Nanobody replacements at the surface of a PemK/MazF family toxin

The surface this nanobody covers is a patch of beta strands and neighbouring loops on a type II toxin-antitoxin system PemK/MazF family toxin from the PVC group of bacteria. The strands present aliphatic side chains beside arginines and a histidine, while the loops add alanines, threonines, a phenylalanine and a lysine. All structures and binding effects here are computed, and none has been measured.

Target sequence: MPRANPGEVWIVDLGLAAKVRPCLILGDYPKDDELALVIIVPHTTAVRNNRWEVSIPKTFLKTGVFHLQQLQAVPVVRLQRRIGELTEEELRLVRSKLSELLHLAPPAT

Starting nanobody: QVQLQESGGGLVQAGGSLRLSCVASGRIPDDNNWVWFRQAPGKERKFVAAILEGRPYYAESVKGRFTISRDNAKNTVHLQMNSLKPEDTAVYYCHSDNEKTGDEYWGKGTQVTVSS

Co-folded model of the target and the binder:
Amino acid sequence: MPRANPGEVWIVDLGLAAKVRPCLILGDYPKDDELALVIIVPHTTAVRNNRWEVSIPKTFLKTGVFHLQQLQAVPVVRLQRRIGELTEEELRLVRSKLSELLHLAPPAT
Amino acid sequence: QVQLQESGGGLVQAGGSLRLSCVASGRIPDDNNWVWFRQAPGKERKFVAAILEGRPYYAESVKGRFTISRDNAKNTVHLQMNSLKPEDTAVYYCHSDNEKTGDEYWGKGTQVTVSS
């Protein structure tokens, strides 16, 4: 089964309430000795215009946002299909906003 | 209040075809997502196919064999299942949800049995 890599966008079965959504993969695919979980952020067309919503237009997505407050771990078996990927610059934008959300330290100078 | 009802299941030999229908009892907004799941006895429910954001998506195990579509009336979603295999045997469920309102609807399921 192909592994999901950070920056890819996959269709994911989110489990609760049977919601299925495009999701950005943010974490590494787990190794055999790790929990079988991958870290994702869902895409939504239900835009609320808050600071934690990141708009990244892609031809494989309808107009919407990645909703950073919905950062979550999902079982790898819930990953269904890769539908595209972000560019390196787009992924950096998401990671920058995520670092702000989580109060992570800036990189060393 | 809106109810989904699946139909079109049954017994079919391997290599055969079935067409499932999911009919809503009332109006479903045009921007709803539609998903087909399946569940074999004693197994977890698994994704089969979806219309998300107006586009079709398929599980790898059914890609090229199954086709999801929505009628012009938009009250009905279909799953055309070709080249059926015994591992496709399951109860198939239709689900719809709206990203803006959070409303969601489930069907009761329809049995598909594929004999070898």

Numbering is sequential along each chain and follows no antibody scheme. In the starting model, the binder's CDR2 reaches from target Ile11 to the loop around Phe60, and its CDR3 lies along target Ala18, Arg21 and Thr45. Binder CDR1 and framework residues gather around target Val20. Each variant is made from the current lead, initially this design, and compared with it.

1. For the binder in complex with the target, L52N is predicted to be a strongly affinity-reducing change. Binder Leu52, in CDR2, rests against target Ile11 and Val20, whereas the asparagine variant cannot be placed reliably on the target. Asparagine is close to leucine in size, so the likely problem is a polar amide facing hydrocarbon that offers it no hydrogen bonds.

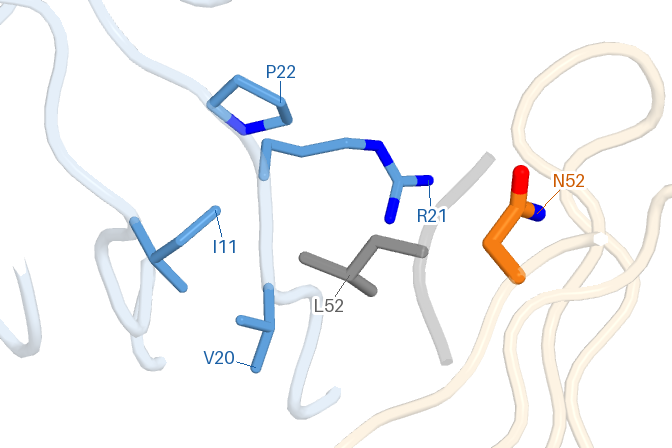
L52N laid onto the earlier pose, with the old side chain gray, the new one orange, and target Ile11, Val20, Arg21 and Pro22 blue. These views use one predicted model apiece and draw its polar contacts as dashes; some don't hold up in repeat predictions, and the text doesn't count them.

2. Given V35K, predicted binding to the target drops sharply. Binder Val35, in CDR1, makes a nonpolar contact with target Val20, and with lysine no dependable complex emerges. A long, charged side chain is probably costly to bury here, especially near the target's positive Lys19 and Arg21.

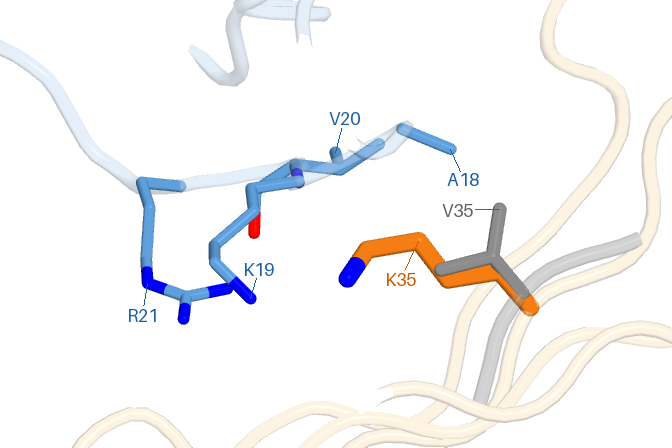
V35K laid onto the earlier pose, with target Ala18, Lys19, Val20 and Arg21.

3. As a variant of the current lead, E53K is modelled as a much weaker binder. Binder Glu53, in CDR2, hydrogen bonds to target His43 and the backbone of Lys62, and lies against Thr45 and Lys62. The variant's binding position is uncertain. Lysine cannot accept hydrogen bonds as a carboxylate does, and it would bring positive charge toward target Lys62, either of which could explain the loss.

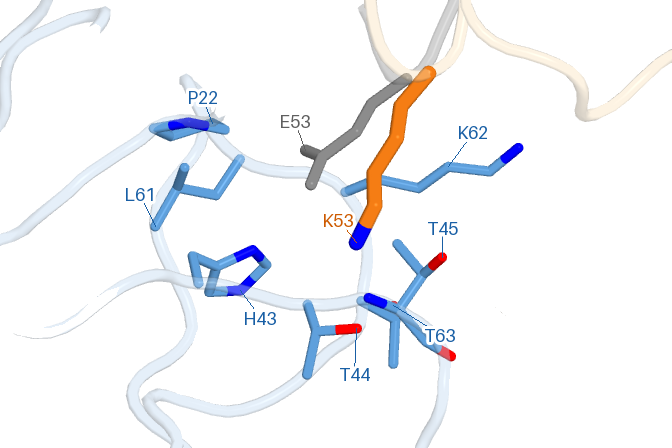
E53K laid onto the earlier pose, among target residues including Pro22, His43, Thr45 and Lys62.

4. If the binder is given Y57H, it is expected to bind the target better. Binder Tyr57, in CDR2, sits against target Ile11 and Ile83. Histidine keeps those contacts, and binder Glu53 gains one with target Pro22. The smaller ring may let the loop settle more closely while still offering a flat face to the isoleucines. Y57H is carried forward in the current lead.

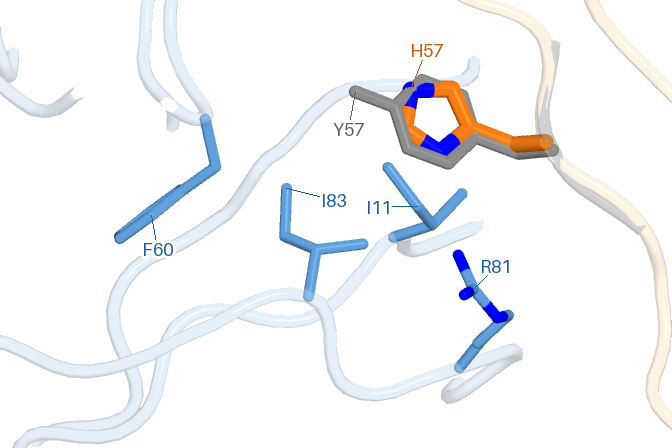
Y57H with target Ile11, Phe60, Arg81 and Ile83.

5. In the modelled complex, D97S is an affinity-reducing replacement. In the current lead, binder Asp97 of CDR3 forms salt bridges with target Lys19 and Arg21, while serine only grazes Arg21. A small neutral hydroxyl seems a poor substitute for a negative charge beside these basic residues.

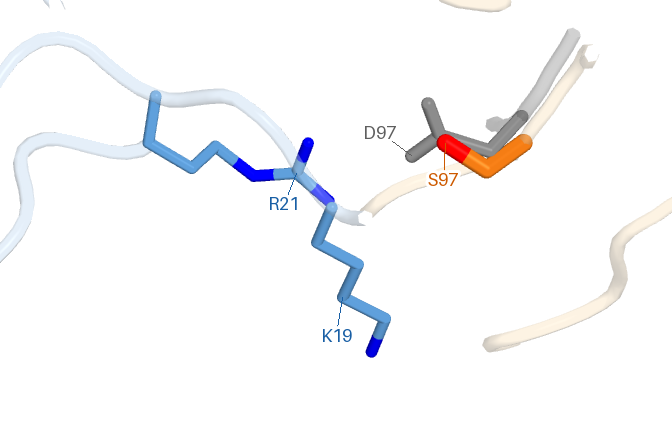
D97S with target Lys19 and Arg21.

6. Given L52N again, now alongside His57, computed binding falls steeply. Binder Leu52 still covers target Ile11 and Val20 in the lead, and asparagine again leaves the nanobody without a trustworthy placement. The nearby histidine apparently does nothing to relax the need for a nonpolar side chain.

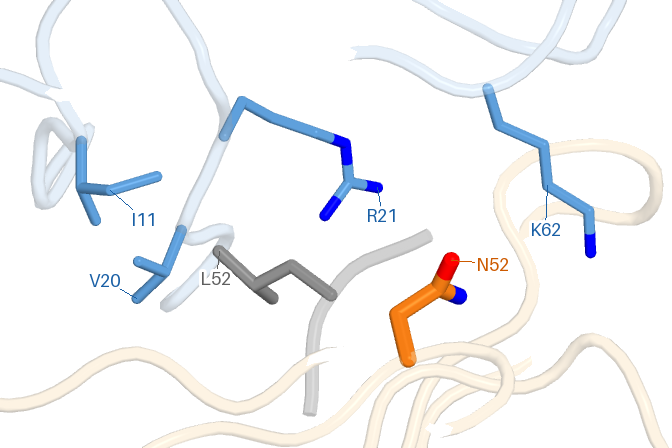
L52N laid onto the earlier pose, with target Ile11, Val20, Arg21 and Lys62.

7. Compared with the current lead, E99F is predicted to be a far weaker binder. Binder Glu99, in CDR3, lies along target Arg21 and hydrogen bonds to Thr44 and Thr45, including the Thr45 backbone. With phenylalanine, no convincing bound arrangement is found. The ring cannot reproduce those hydrogen bonds, and its bulk probably fits this polar spot badly.

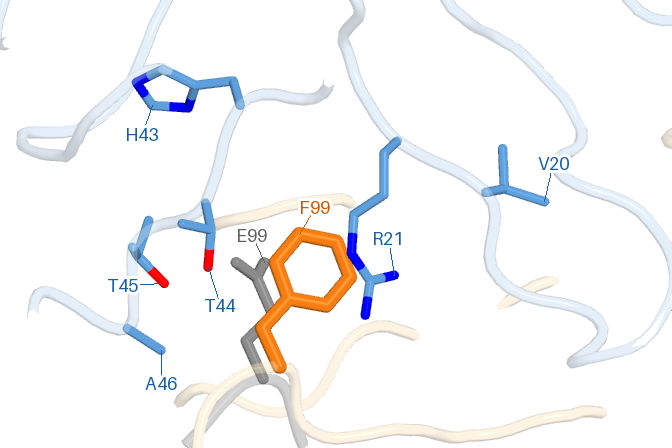
E99F laid onto the earlier pose, with target residues including Arg21, Thr44 and Thr45.

8. With L52F, the binder is expected to bind much worse. The fit of binder Leu52 against target Ile11 and Val20 gives way to a complex too uncertain to interpret. Phenylalanine is hydrophobic, so this result and the asparagine ones together suggest that the position needs leucine's size and shape as well as its nonpolar character.

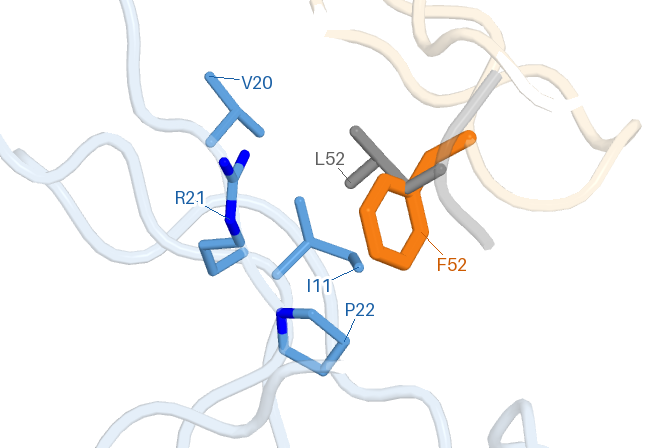
L52F with target Ile11, Val20, Arg21 and Pro22.

9. For this complex, H95W is computed to be roughly affinity-neutral. Binder His95, in CDR3, touches target Ala18, and tryptophan extends the contact to Ala17. In the binder framework, Phe37 picks up target Asp13, but Trp106 loses target Ala18. The larger ring seems to redistribute contact with little net benefit, and the lead keeps His95.

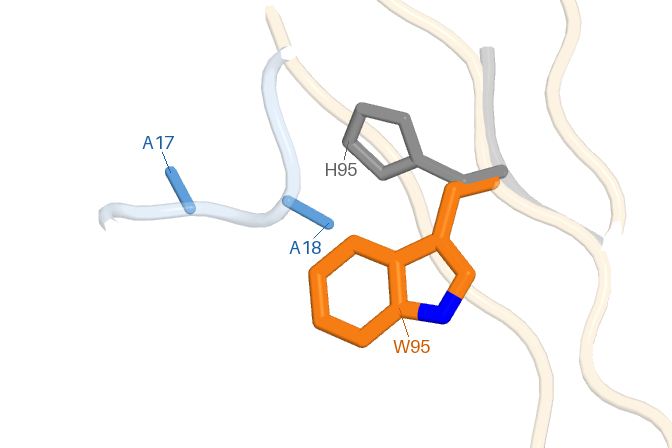
H95W with target Ala17 and Ala18.

10. Given H57I, predicted binding drops. Binder His57 spans target Ile11 and Ile83, whereas isoleucine reaches only Ile11. Binder Leu52 gains contact with target Arg21 and Pro22, evidently without making up the difference. Since tyrosine and histidine both reach Ile83, a flat ring may bridge this patch better than a branched aliphatic chain does.

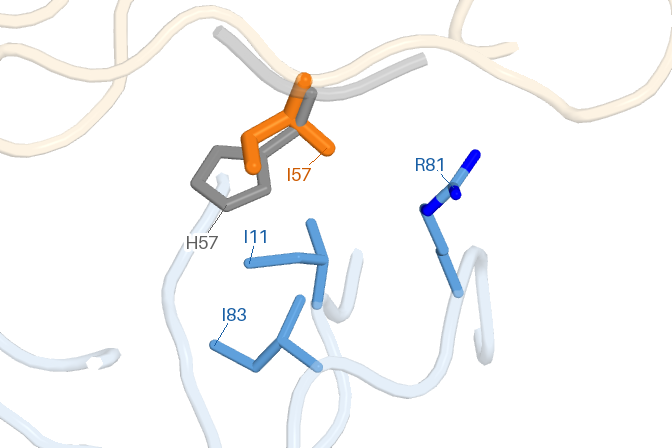
H57I with target Ile11, Arg81 and Ile83.

11. As a variant of the current lead, E53W is a weaker binder in the prediction. Tryptophan lies against target Pro22, His43, Thr45, Leu61 and Lys62, but lacks the glutamate's hydrogen bonds to His43 and the Lys62 backbone. Its neighbours also suffer: binder Leu52 leaves target Ile11 and Val20, and binder His57 leaves target Ile83. The bulky ring plausibly wins its own contacts by displacing other parts of CDR2.

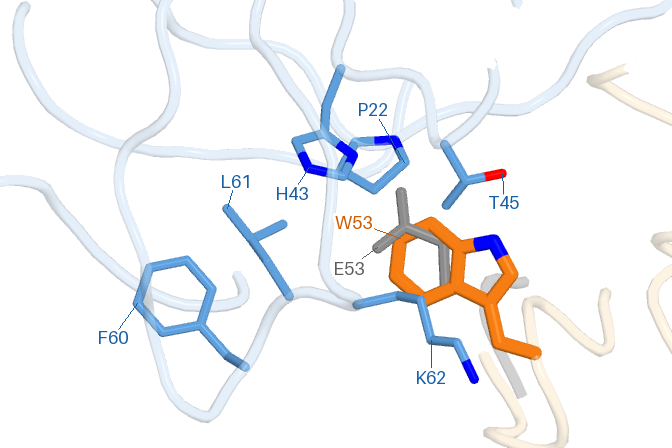
E53W with target Pro22, His43, Thr45, Phe60, Leu61 and Lys62.

12. If the binder is given D97Y, it is expected to bind worse. Tyrosine leans on target Lys19 and hydrogen bonds to the Val20 backbone, but the aspartate's salt bridges to Lys19 and Arg21 disappear. Binder Glu99 also stops resting on target Arg21. With both a small and a large neutral residue falling short, charge is the likeliest thing that position 97 supplies.

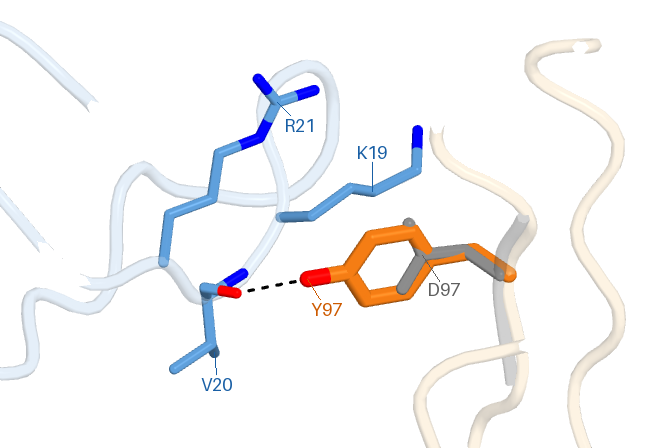
D97Y with target Lys19, Val20 and Arg21.

13. In the computed complex, Y58F is an essentially affinity-neutral change. Binder Tyr58, in CDR2, makes only glancing contact with target Arg81, and phenylalanine does the same. The tyrosine hydroxyl appears to contribute little, and the lead is unchanged.

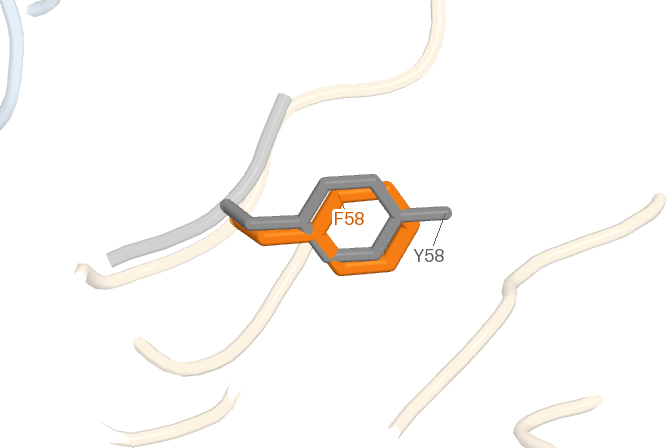
Y58F, with no target residue close enough to be drawn.

14. Given Y58S, predicted binding rises. Where tyrosine merely brushes target Arg81, binder Ser58 hydrogen bonds to it through both backbone and side chain. Binder Phe47 also gains contact with target Ile11, and binder Leu52 with target Arg21. Since exchanging one ring for another changes little, the benefit probably comes from removing the bulk and placing a hydroxyl near the main chain. Y58S joins Y57H in the current lead.

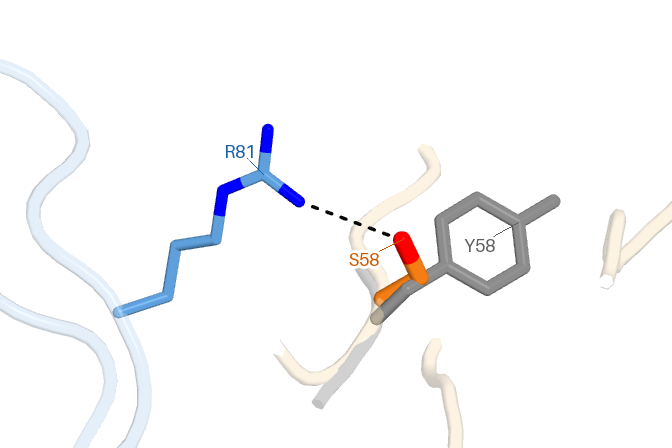
Y58S with target Arg81.

15. Relative to the current lead, N33L is modelled as a much weaker binder. Binder Asn33, in CDR1, has only marginal contact with target Arg21, yet the leucine variant has no reliable binding position. The contacts do not explain so large an effect. One possibility is that asparagine helps hold the loop in shape.

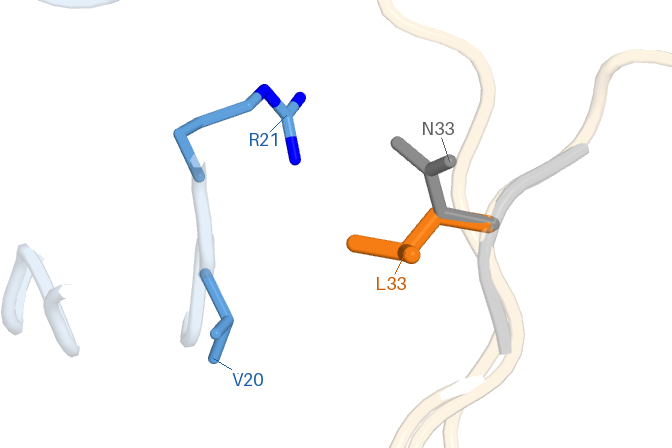
N33L laid onto the earlier pose, with target Val20 and Arg21.

16. With E104N, the binder is expected to bind the target better. Binder Glu104, in CDR3, touches target Ala17 in the starting design and forms a salt bridge with target Lys19 in the current lead. Asparagine makes no persistent target contact, so the contacts do not account for the gain. Exposed salt bridges are often worth little, and removing a charge might ease repulsion within this acidic loop, but that is conjecture. E104N is carried forward.

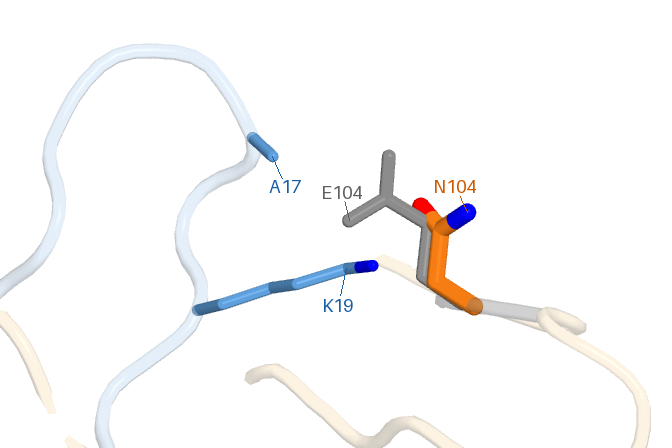
E104N with target Ala17 and Lys19.

The best design overall combines Y57H, Y58S and E104N. It is predicted to bind far better than the starting nanobody, and its interface is modelled with confidence.

Final nanobody: QVQLQESGGGLVQAGGSLRLSCVASGRIPDDNNWVWFRQAPGKERKFVAAILEGRPHSAESVKGRFTISRDNAKNTVHLQMNSLKPEDTAVYYCHSDNEKTGDNYWGKGTQVTVSS

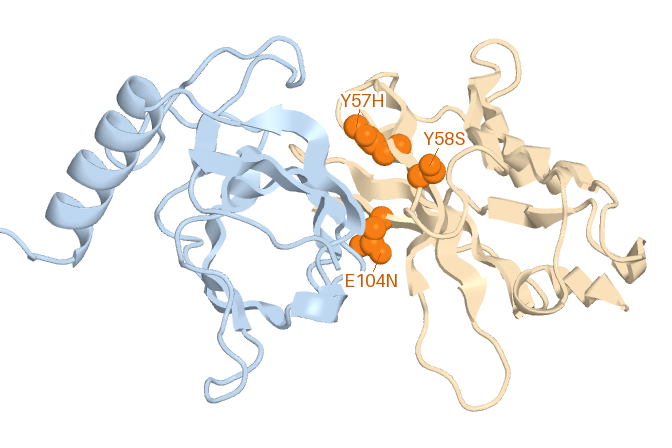
The whole final complex, with the target pale blue, the binder pale orange and the side chains from Y57H, Y58S and E104N as orange spheres.

Against this target, the predictions favor a closely fitted nonpolar centre over target Ile11 and Val20. Binder Leu52 and Val35 supply it, accompanied by framework Phe37 and Phe47, which are untested. Keep modest aliphatic side chains at 35 and 52, avoiding lysine at the former and an amide or aromatic ring at the latter.

Around that centre, they favor acidic binder residues with specific partners: Glu53 for target His43 and the Lys62 backbone, Asp97 for target Arg21, and Glu99 for target Thr44 and Thr45. Aromatic replacements lower predicted binding at all three, even where they make new contacts, as do lysine at 53 and serine at 97. Acidity does not help everywhere, since neutral asparagine is preferred at binder position 104.

Toward target Ile83 and Arg81, the predictions favor a compact ring at binder position 57, where histidine outperforms tyrosine and isoleucine, and a small polar residue at 58. The Ser58 hydrogen bonds are not evident in the final model, so small size may matter more than those bonds. Binder position 95 tolerates tryptophan without benefit, and Asn33 is best retained even though it hardly meets the target.